Reading a nanobody interface one side chain at a time

A glutamate sits at the very end of a helix in a bacterial DUF4242 domain-containing protein, just where the chain turns into a loop and heads for a strand. That stretch of helix, loop and strand is the site our nanobody faces. Every structure and every change in binding described here comes from computer prediction, with nothing measured at the bench.

The target: MYIVVEHTITNPDVFFGLASRVAEAPSGINALQFFPSVSKDRAVCLWEAKSIDALKGFLEHLTAQSSRNTYYTVDSTKAMGLPSKKSAA

The starting nanobody: QVQLVETGGGLVQAGGSLRLSCVASGGAAIIIAMGWFRQAPGKERDFVAGIDWGNGKTYYQDSVKGRFTISRDNAKNTVYLQMNSLKPEDTAVYYCKALFIVLTSSPYLANVWGRGTLVTVSS

Co-folded model of the target and the binder:
């Protein structure tokens, strides 16, 4: 399923230094899109995972010192602009 | 399309060493990070070590710190895992993973996994 993560960035230097650590995500947890604000105080991310709980299990630890996060499941039947499945293969 | 090929697995006695290699090839891509995961029989695939492709900073699971060293050769798009002081509990299939940006008309993030290489550590 697709999940949106909304970050409220509390420590931008730490938060933006985590980019390469996204690669530590276990199988089935994939970052797809990343939309940081110009002011560096917010970001929106699109992820693929089996559940919000699975994604939280990775992201909450990773971002604990740099952002507060909120999560919602995307209604993929109504969403527009989702990444193509063939582009992920 | 980015592809990853691991080499260097095999059978080794406890206390021994192995060096794994993983070569990334194909496609127009910017590598953000590469790393190693492992999956023992009946277990989930777990993170072992990772490296930031730009600055070379390294990250390790606690159980391998001091024994395993990840390194990179940016010119060859290759990541290495030097495994020393191997223990039977290190027995697993080791997978290479890359996080990268695919450079198309609409760039996007992608992860790719290698096929894995078996490491067996005998007691």
């Amino acid at each position: 399923m697709y999940i949106v993560v909304e970050h409220t960035i509390t420590n931008p230097d730490v938060f933006f230094g985590l980019a390469s650590r996204v690669a530590e995500a276990p199988s089935g947890i994939n970052a797809l899109q990343f939309f940081p604000s110009v002011s560096k105080d917010r970001a929106v991310c699109l992820w693929e995972a089996k559940s919000i709980d699975a994604l939280k299990g990775f992201l909450e630890h990773l971002t604990a010192q740099s952002s507060r996060n909120t999560y919602y499941t995307v209604d993929s039947t109504k969403a527009m602009g989702l990444p193509s499945k063939k582009s992920a293969a | 399309q980015v592809q990853l090929v691991e080499t260097g697995g095999g059978l080794v006695q406890a206390g021994g060493s192995l060096r794994l290699s993983c070569v990334a090839s194909g496609g127009a891509a910017i590598i953000i990070a590469m790393g190693w995961f492992r999956q023992a029989p009946g277990k989930e695939r777990d993170f072992v070590a990772g490296i930031d492709w730009g600055n070379g900073k390294t990250y390790y699971q606690d159980s391998v710190k001091g024994r395993f060293t990840i390194s990179r050769d940016n010119a060859k798009n290759t990541v290495y895992l030097q495994m020393n002081s191997l223990k039977p509990e290190d027995t697993a299939v080791y997978y290479c993973k890359a996080l990268f940006i695919v450079l198309t008309s609409s760039p996007y993030l992608a992860n790719v996994w290698g096929r894995g290489t078996l490491v067996t550590v005998s007691s």

Residues are numbered sequentially along each chain, with no antibody numbering scheme. In the starting model, the nanobody's CDR1 and CDR2 meet the target helix at Ser20 and Arg21. Its framework residues Phe37 and Phe47 rest against that glutamate, Glu24, while CDR3 runs from the helix to the strand. Each step mutates the nanobody and compares it with the baseline, the best design so far. Mutations carry forward only if they improve on it.

We begin with Y59F and L109R together. Tyr59 in CDR2 lies against the target's Arg21, and Leu109 in CDR3 against Ala31 and Leu32, with a backbone hydrogen bond to the latter. When both are applied, predicted binding weakens sharply, and no reliable complex emerges. Putting a charge against nonpolar strand residues is a plausible cause, but the lost tyrosine hydroxyl could also matter.

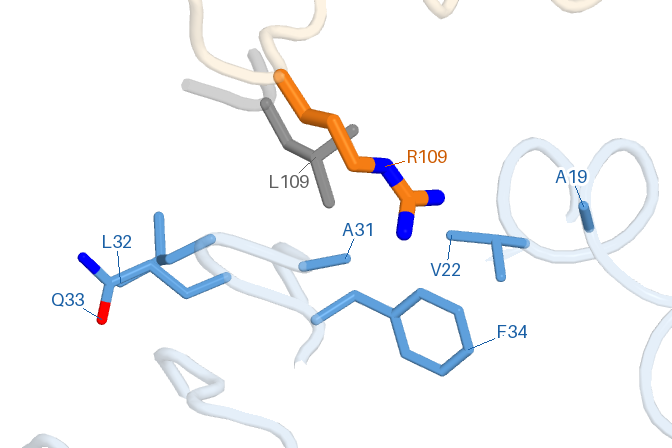
L109R near target Ala31 and Leu32, with the old side chain in gray, the new one in orange and target residues in blue. Throughout, dashed lines are the polar contacts of just the one model drawn; a bond that most other predictions lack is treated as absent in the text.

Next is D52Q in CDR2, where the aspartate touches the target's Ser20 and hydrogen bonds to it. The variant's predicted affinity sinks far below the baseline, and its placement becomes uncertain. Glutamine can hydrogen bond too, so the aspartate's short reach or its charge may be what counts.

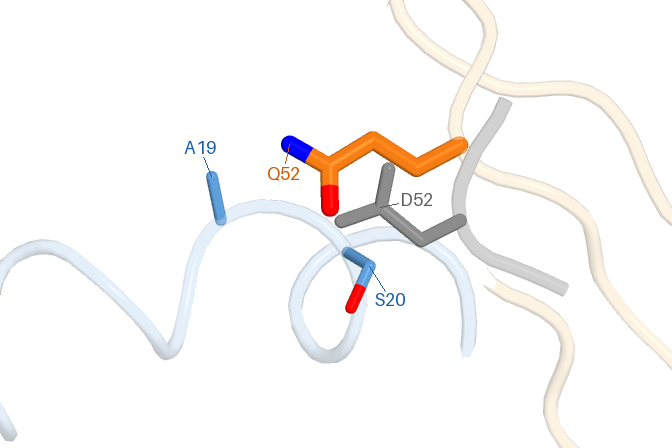
D52Q beside target Ala19 and Ser20.

N111Y enlarges a CDR3 residue that only grazes the target's Asn30 and Ala31. This variant is predicted to bind the target worse. The tyrosine reaches Val22 and Asn30 and hydrogen bonds to the Ala31 backbone, but the nanobody's Leu109 loses both its packing and its backbone bond with Leu32. The ring seems to win its contacts at a neighbor's expense.

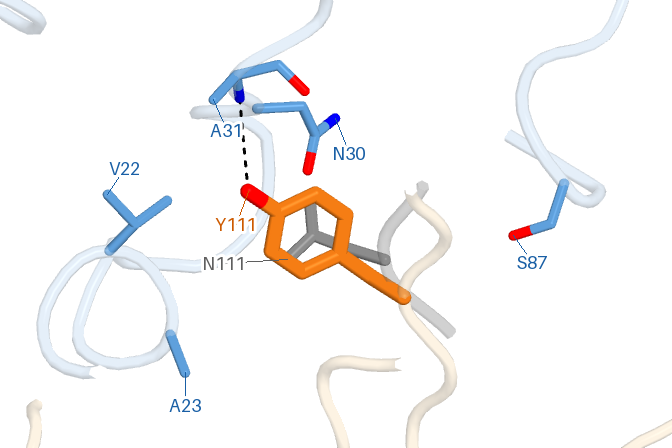
N111Y with target Val22, Asn30 and Ala31.

Y59K replaces the ring lying against the target's Arg21 with a flexible, positive side chain. If the nanobody takes this mutation, the complex is expected to form less readily. The lysine ends up near Arg21, and like-charge repulsion with nothing to offset it is a likely reason.

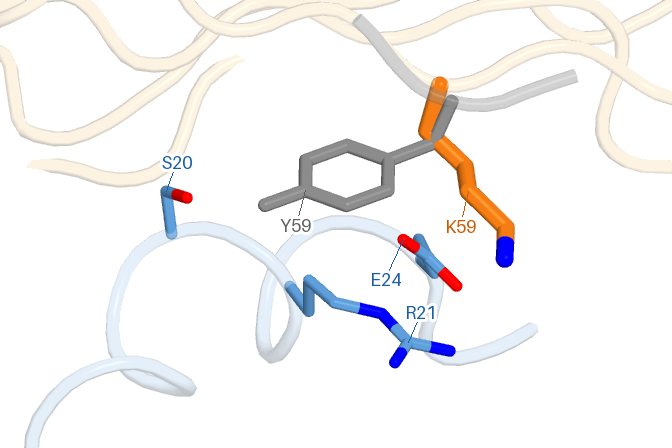
Y59K near target Arg21 and Glu24.

Y108R and N111D put charges at two lightly engaged CDR3 positions: Tyr108 brushes the target's Leu32, and Asn111 brushes Asn30 and Ala31. With both in place, computed binding falls steeply. Arg108 hydrogen bonds to the backbone of the target's Ser87, and Asp111 skims Ile29 and Asn30. The nanobody also shifts, and Leu109 loses its hold on Ala31 and Leu32, backbone bond included. That loss may explain the result, though we cannot pin it on either mutation.

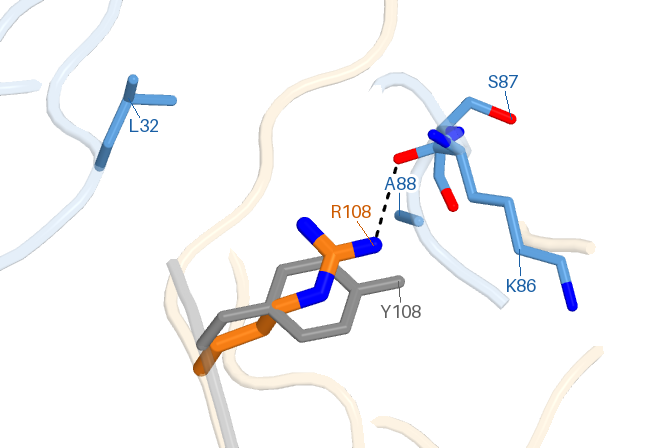
Y108R with target Leu32 and Ser87.

A33V adds a little bulk in CDR1, where the alanine sits against the target's Ser20. In silico, predicted affinity declines dramatically, and the model cannot settle on a binding position. There may be no room for a branched side chain this close to the helix.

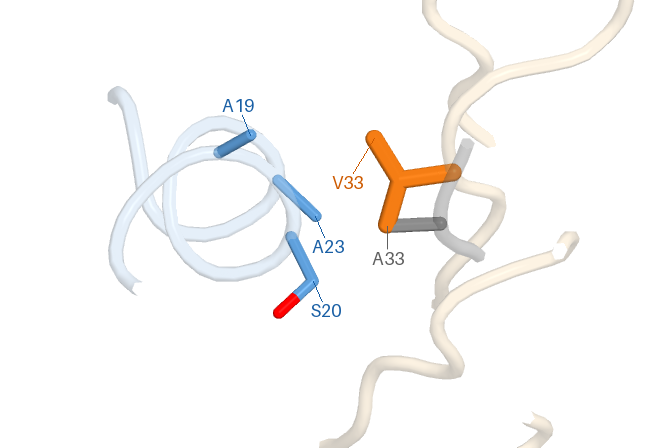
A33V facing target Ala19, Ser20 and Ala23.

Now Y59R arrives with Y108F, changing the tyrosine against the target's Arg21 and the one at the edge of Leu32. When these are applied, binding is expected to strengthen, and the pair becomes the new baseline. Arg59 is still close to the positive Arg21, but it nestles against both that residue and Glu24, forming a salt bridge with the glutamate that lysine did not make. Phe108 only skims Leu32, Ser84 and Ser87. The bridge is the more persuasive explanation, although the two mutations are not separated here.

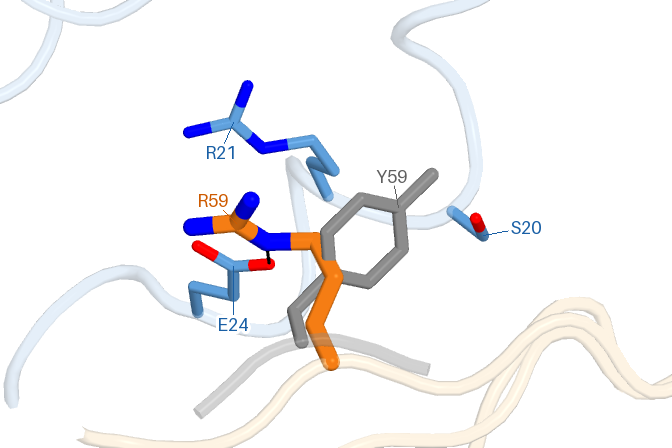
Y59R with target Arg21 and Glu24.

R59S shortens that arginine, which spans the target's Arg21 and Glu24. The variant's computed affinity drops below the baseline. Serine removes the repulsion and hydrogen bonds to Glu24, but gives up the salt bridge and the packing. Since Phe108 is still present, this suggests that the arginine makes a contribution of its own.

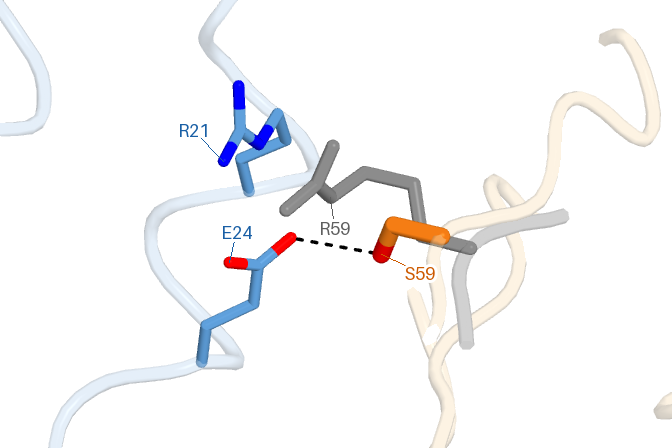
R59S near target Arg21 and Glu24.

D52L swaps the nanobody's hydrogen bond partner for Ser20 for a hydrophobic residue of similar size. This variant is predicted to bind far worse, and it yields no trustworthy docked structure. Together with the glutamine result, that points to a need for a short, polar and perhaps negative side chain.

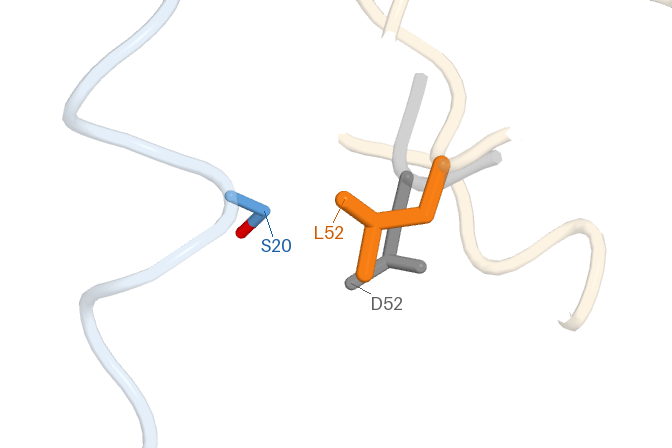
D52L beside target Ser20.

I32Q makes a CDR1 position polar where isoleucine leans on the target's Ser20. With this mutation, the complex is predicted to form less readily. Glutamine keeps only a glancing contact with Ser20, so lost packing is a reasonable explanation. Farther away, the nanobody's Asn111 trades the hydrogen bond to Asn30 that it has in the current baseline for packing there and a bond to the Ala31 backbone.

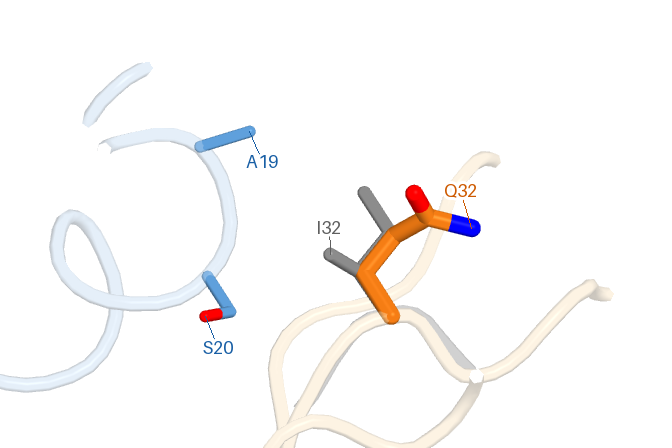
I32Q with target Ala19 and Ser20.

K97N shortens a CDR3 lysine that hydrogen bonds to the backbone of the target's Ala23 and Ala25. With it in place, modelled binding falls a long way, and the nanobody finds no dependable position. The end of a helix exposes carbonyl oxygens that suit a positive amine, and asparagine presumably lacks both the reach and the charge to serve them.

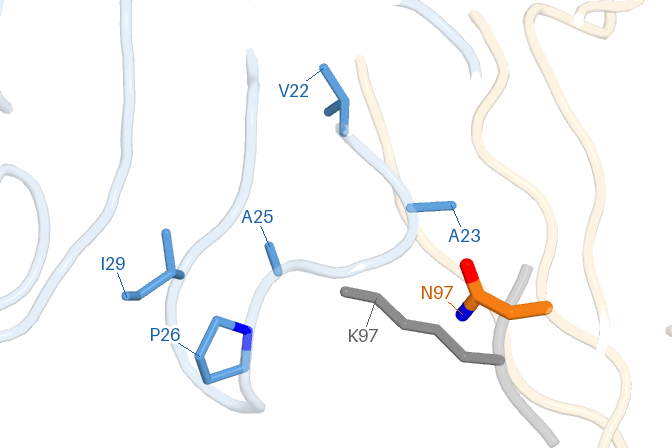
K97N near target Ala23 and Ala25.

N111Q lengthens the asparagine that hydrogen bonds to the target's Asn30 by a single methylene. In silico, predicted affinity improves greatly, and Gln111 joins the baseline. It lies along Asn30 and hydrogen bonds to the Ala31 backbone. Tyrosine made that bond as well, but glutamine leaves the nanobody's Leu109 in place. It seems long enough to reach the strand and slim enough not to disturb the pairing next door.

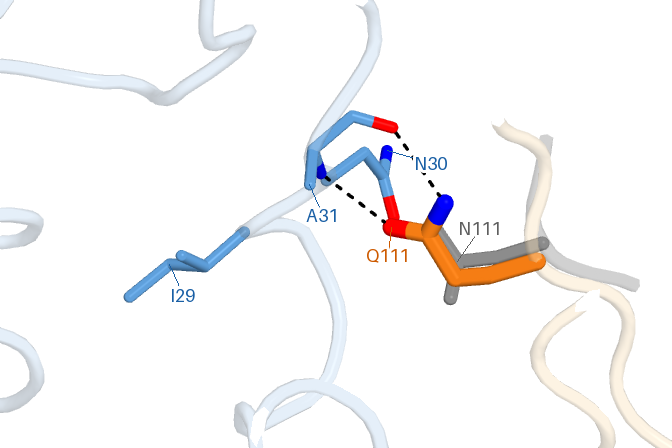
N111Q with target Ile29, Asn30 and Ala31.

L99V trims a CDR3 leucine that rests on the target's Val22 and Ala23. When it is applied, binding is expected to weaken. Valine still touches both residues, while the nanobody's Arg59 loses its packing against Glu24. A smaller side chain may fill this hydrophobic patch less well, but the contacts do not explain the distant change.

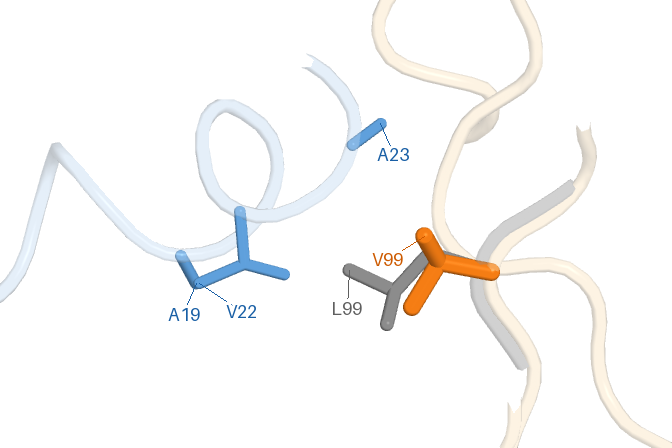
L99V against target Val22 and Ala23.

K97R keeps the positive charge on the residue that lies against the target's Ala23 and bonds to its backbone and that of Ala25. The variant's predicted affinity lands far below the baseline. Arginine retains those bonds and adds others to the Ile29 backbone and to Asn30, although it no longer fits closely against Ala23. The contacts alone hardly account for such a drop. Perhaps the broad guanidinium group is awkward in a space that suits lysine's compact tip.

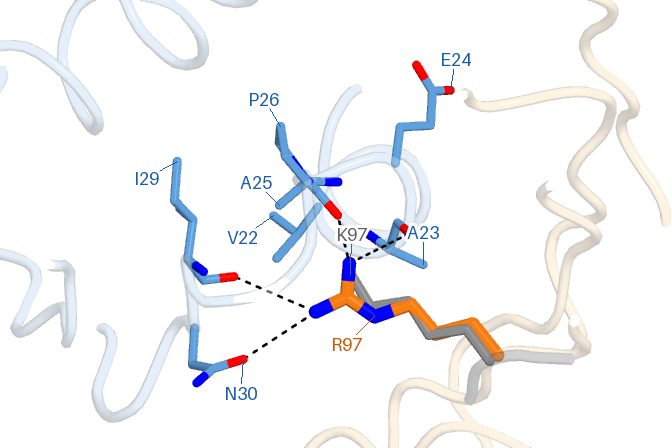
K97R with target Ala23, Ala25, Ile29 and Asn30.

L109W and A110G alter adjacent CDR3 residues. The leucine pairs with the target strand at Leu32 and also touches Ala31, which the alanine just grazes. The double mutant is predicted to bind less well. Tryptophan preserves the leucine's contacts and extends to Phe34, while glycine has no lasting contact with the target. The large ring or a floppier backbone could be responsible, and this step cannot tell them apart.

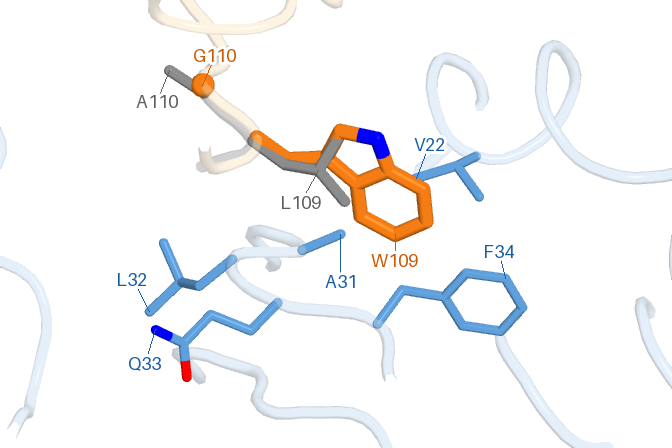
L109W and A110G along target Ala31, Leu32 and Phe34.

L99F puts an aromatic ring where the leucine meets the target's Val22 and Ala23. If the nanobody takes this mutation, the complex is expected to form more readily, so Phe99 enters the baseline. The ring keeps both contacts and reaches Ala31, linking helix and strand. The nanobody's Ile32 also gains contact with Ala19, and its Leu109 with Gln33. The order from valine to leucine to phenylalanine suggests a patch that rewards fuller hydrophobic coverage.

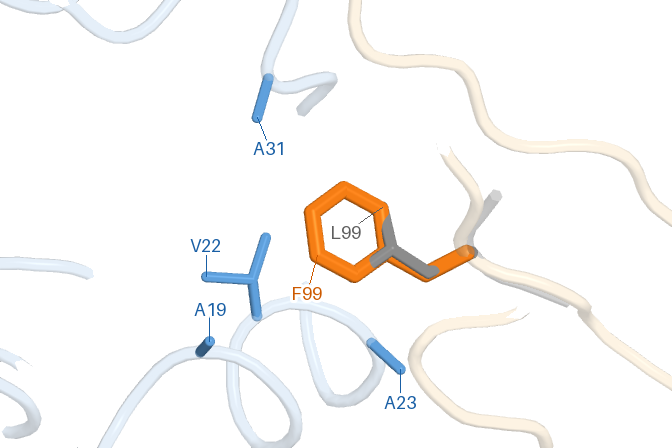
L99F with target Val22, Ala23 and Ala31.

K97I and F108V place branched hydrophobic residues at the lysine bonded to the target's Ala23 and Ala25 and at the phenylalanine skimming Leu32. With both in place, predicted binding falls heavily, leaving no credible arrangement of the complex. Isoleucine cannot make lysine's side-chain hydrogen bonds, and the other substitutions at 97 make it the likelier cause, though F108V may contribute.

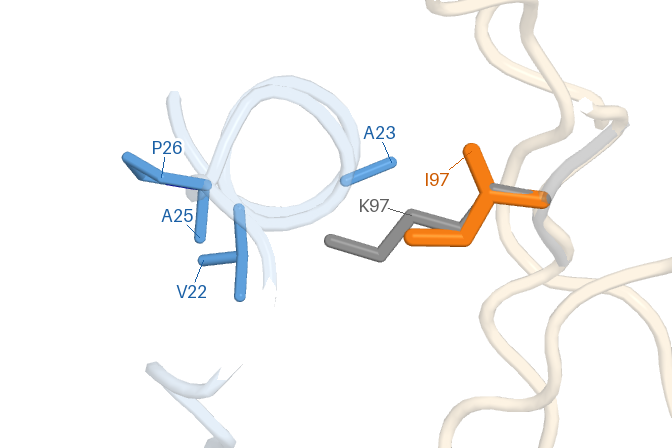
K97I near target Ala23 and Ala25, with the variant laid onto the earlier design's pose.

F100L and L109F exchange residue types within CDR3. Phe100 has no persistent target contact, whereas Leu109 touches Ala31, Leu32 and Gln33 and holds the backbone bond to Leu32. In silico, predicted affinity is about level with the baseline, which stays as it is. Leu100 remains out of contact, and Phe109 keeps Ala31, Leu32 and the backbone bond while trading Gln33 for Phe34. The strand appears to accept either side chain, unless the two mutations offset each other.

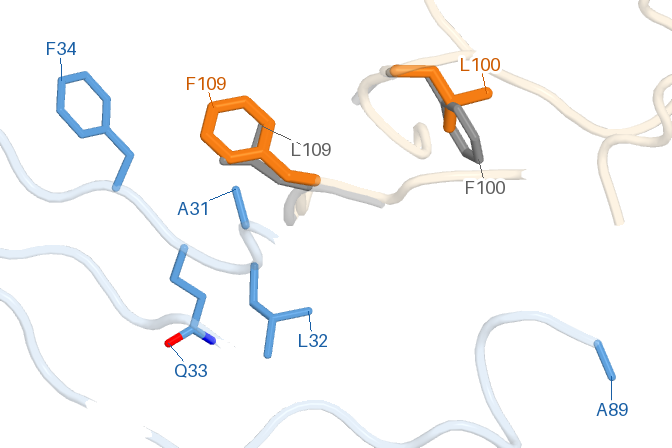
L109F and F100L, shown with target Ala31, Leu32, Gln33 and Phe34.

The best design overall carries Y59R, L99F, Y108F and N111Q. It is predicted to bind far better than the starting nanobody, with a confidently modelled interface.

Its sequence: QVQLVETGGGLVQAGGSLRLSCVASGGAAIIIAMGWFRQAPGKERDFVAGIDWGNGKTRYQDSVKGRFTISRDNAKNTVYLQMNSLKPEDTAVYYCKAFFIVLTSSPFLAQVWGRGTLVTVSS

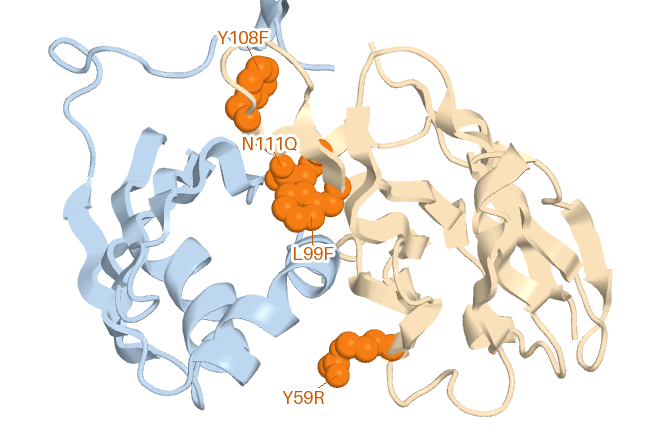
The final complex, with the target in pale blue, the nanobody in pale orange and side chains that differ from the start as orange spheres.

So what does this target want from a binder? Around its Ser20, the predictions favor a close fit: hydrophobic isoleucine at nanobody position 32, small alanine at 33 and a short, hydrogen-bonding aspartate at 52. At the end of the helix they favor lysine at 97 for the backbone of Ala23 and Ala25, and arginine at 59 to bridge to Glu24. The framework's Phe37 and Phe47 cover that glutamate and Trp113 meets Ser27, although none of these was varied.

Toward the strand, the predictions favor phenylalanine at 99 to span Val22, Ala23 and Ala31, and glutamine at 111 to reach the Ala31 backbone. Position 109 does best with a hydrophobic residue, leucine or perhaps phenylalanine, that keeps its backbone bond to Leu32.

They argue against extra bulk at 33, replacing Asp52 or Lys97 even with a chemical relative, and a positive charge near Arg21 that fails to engage Glu24. They also disfavor new contacts that pull Leu109 off the strand. On this surface, a design can gain hydrogen bonds and still be predicted to bind less well, so check what each new contact displaces.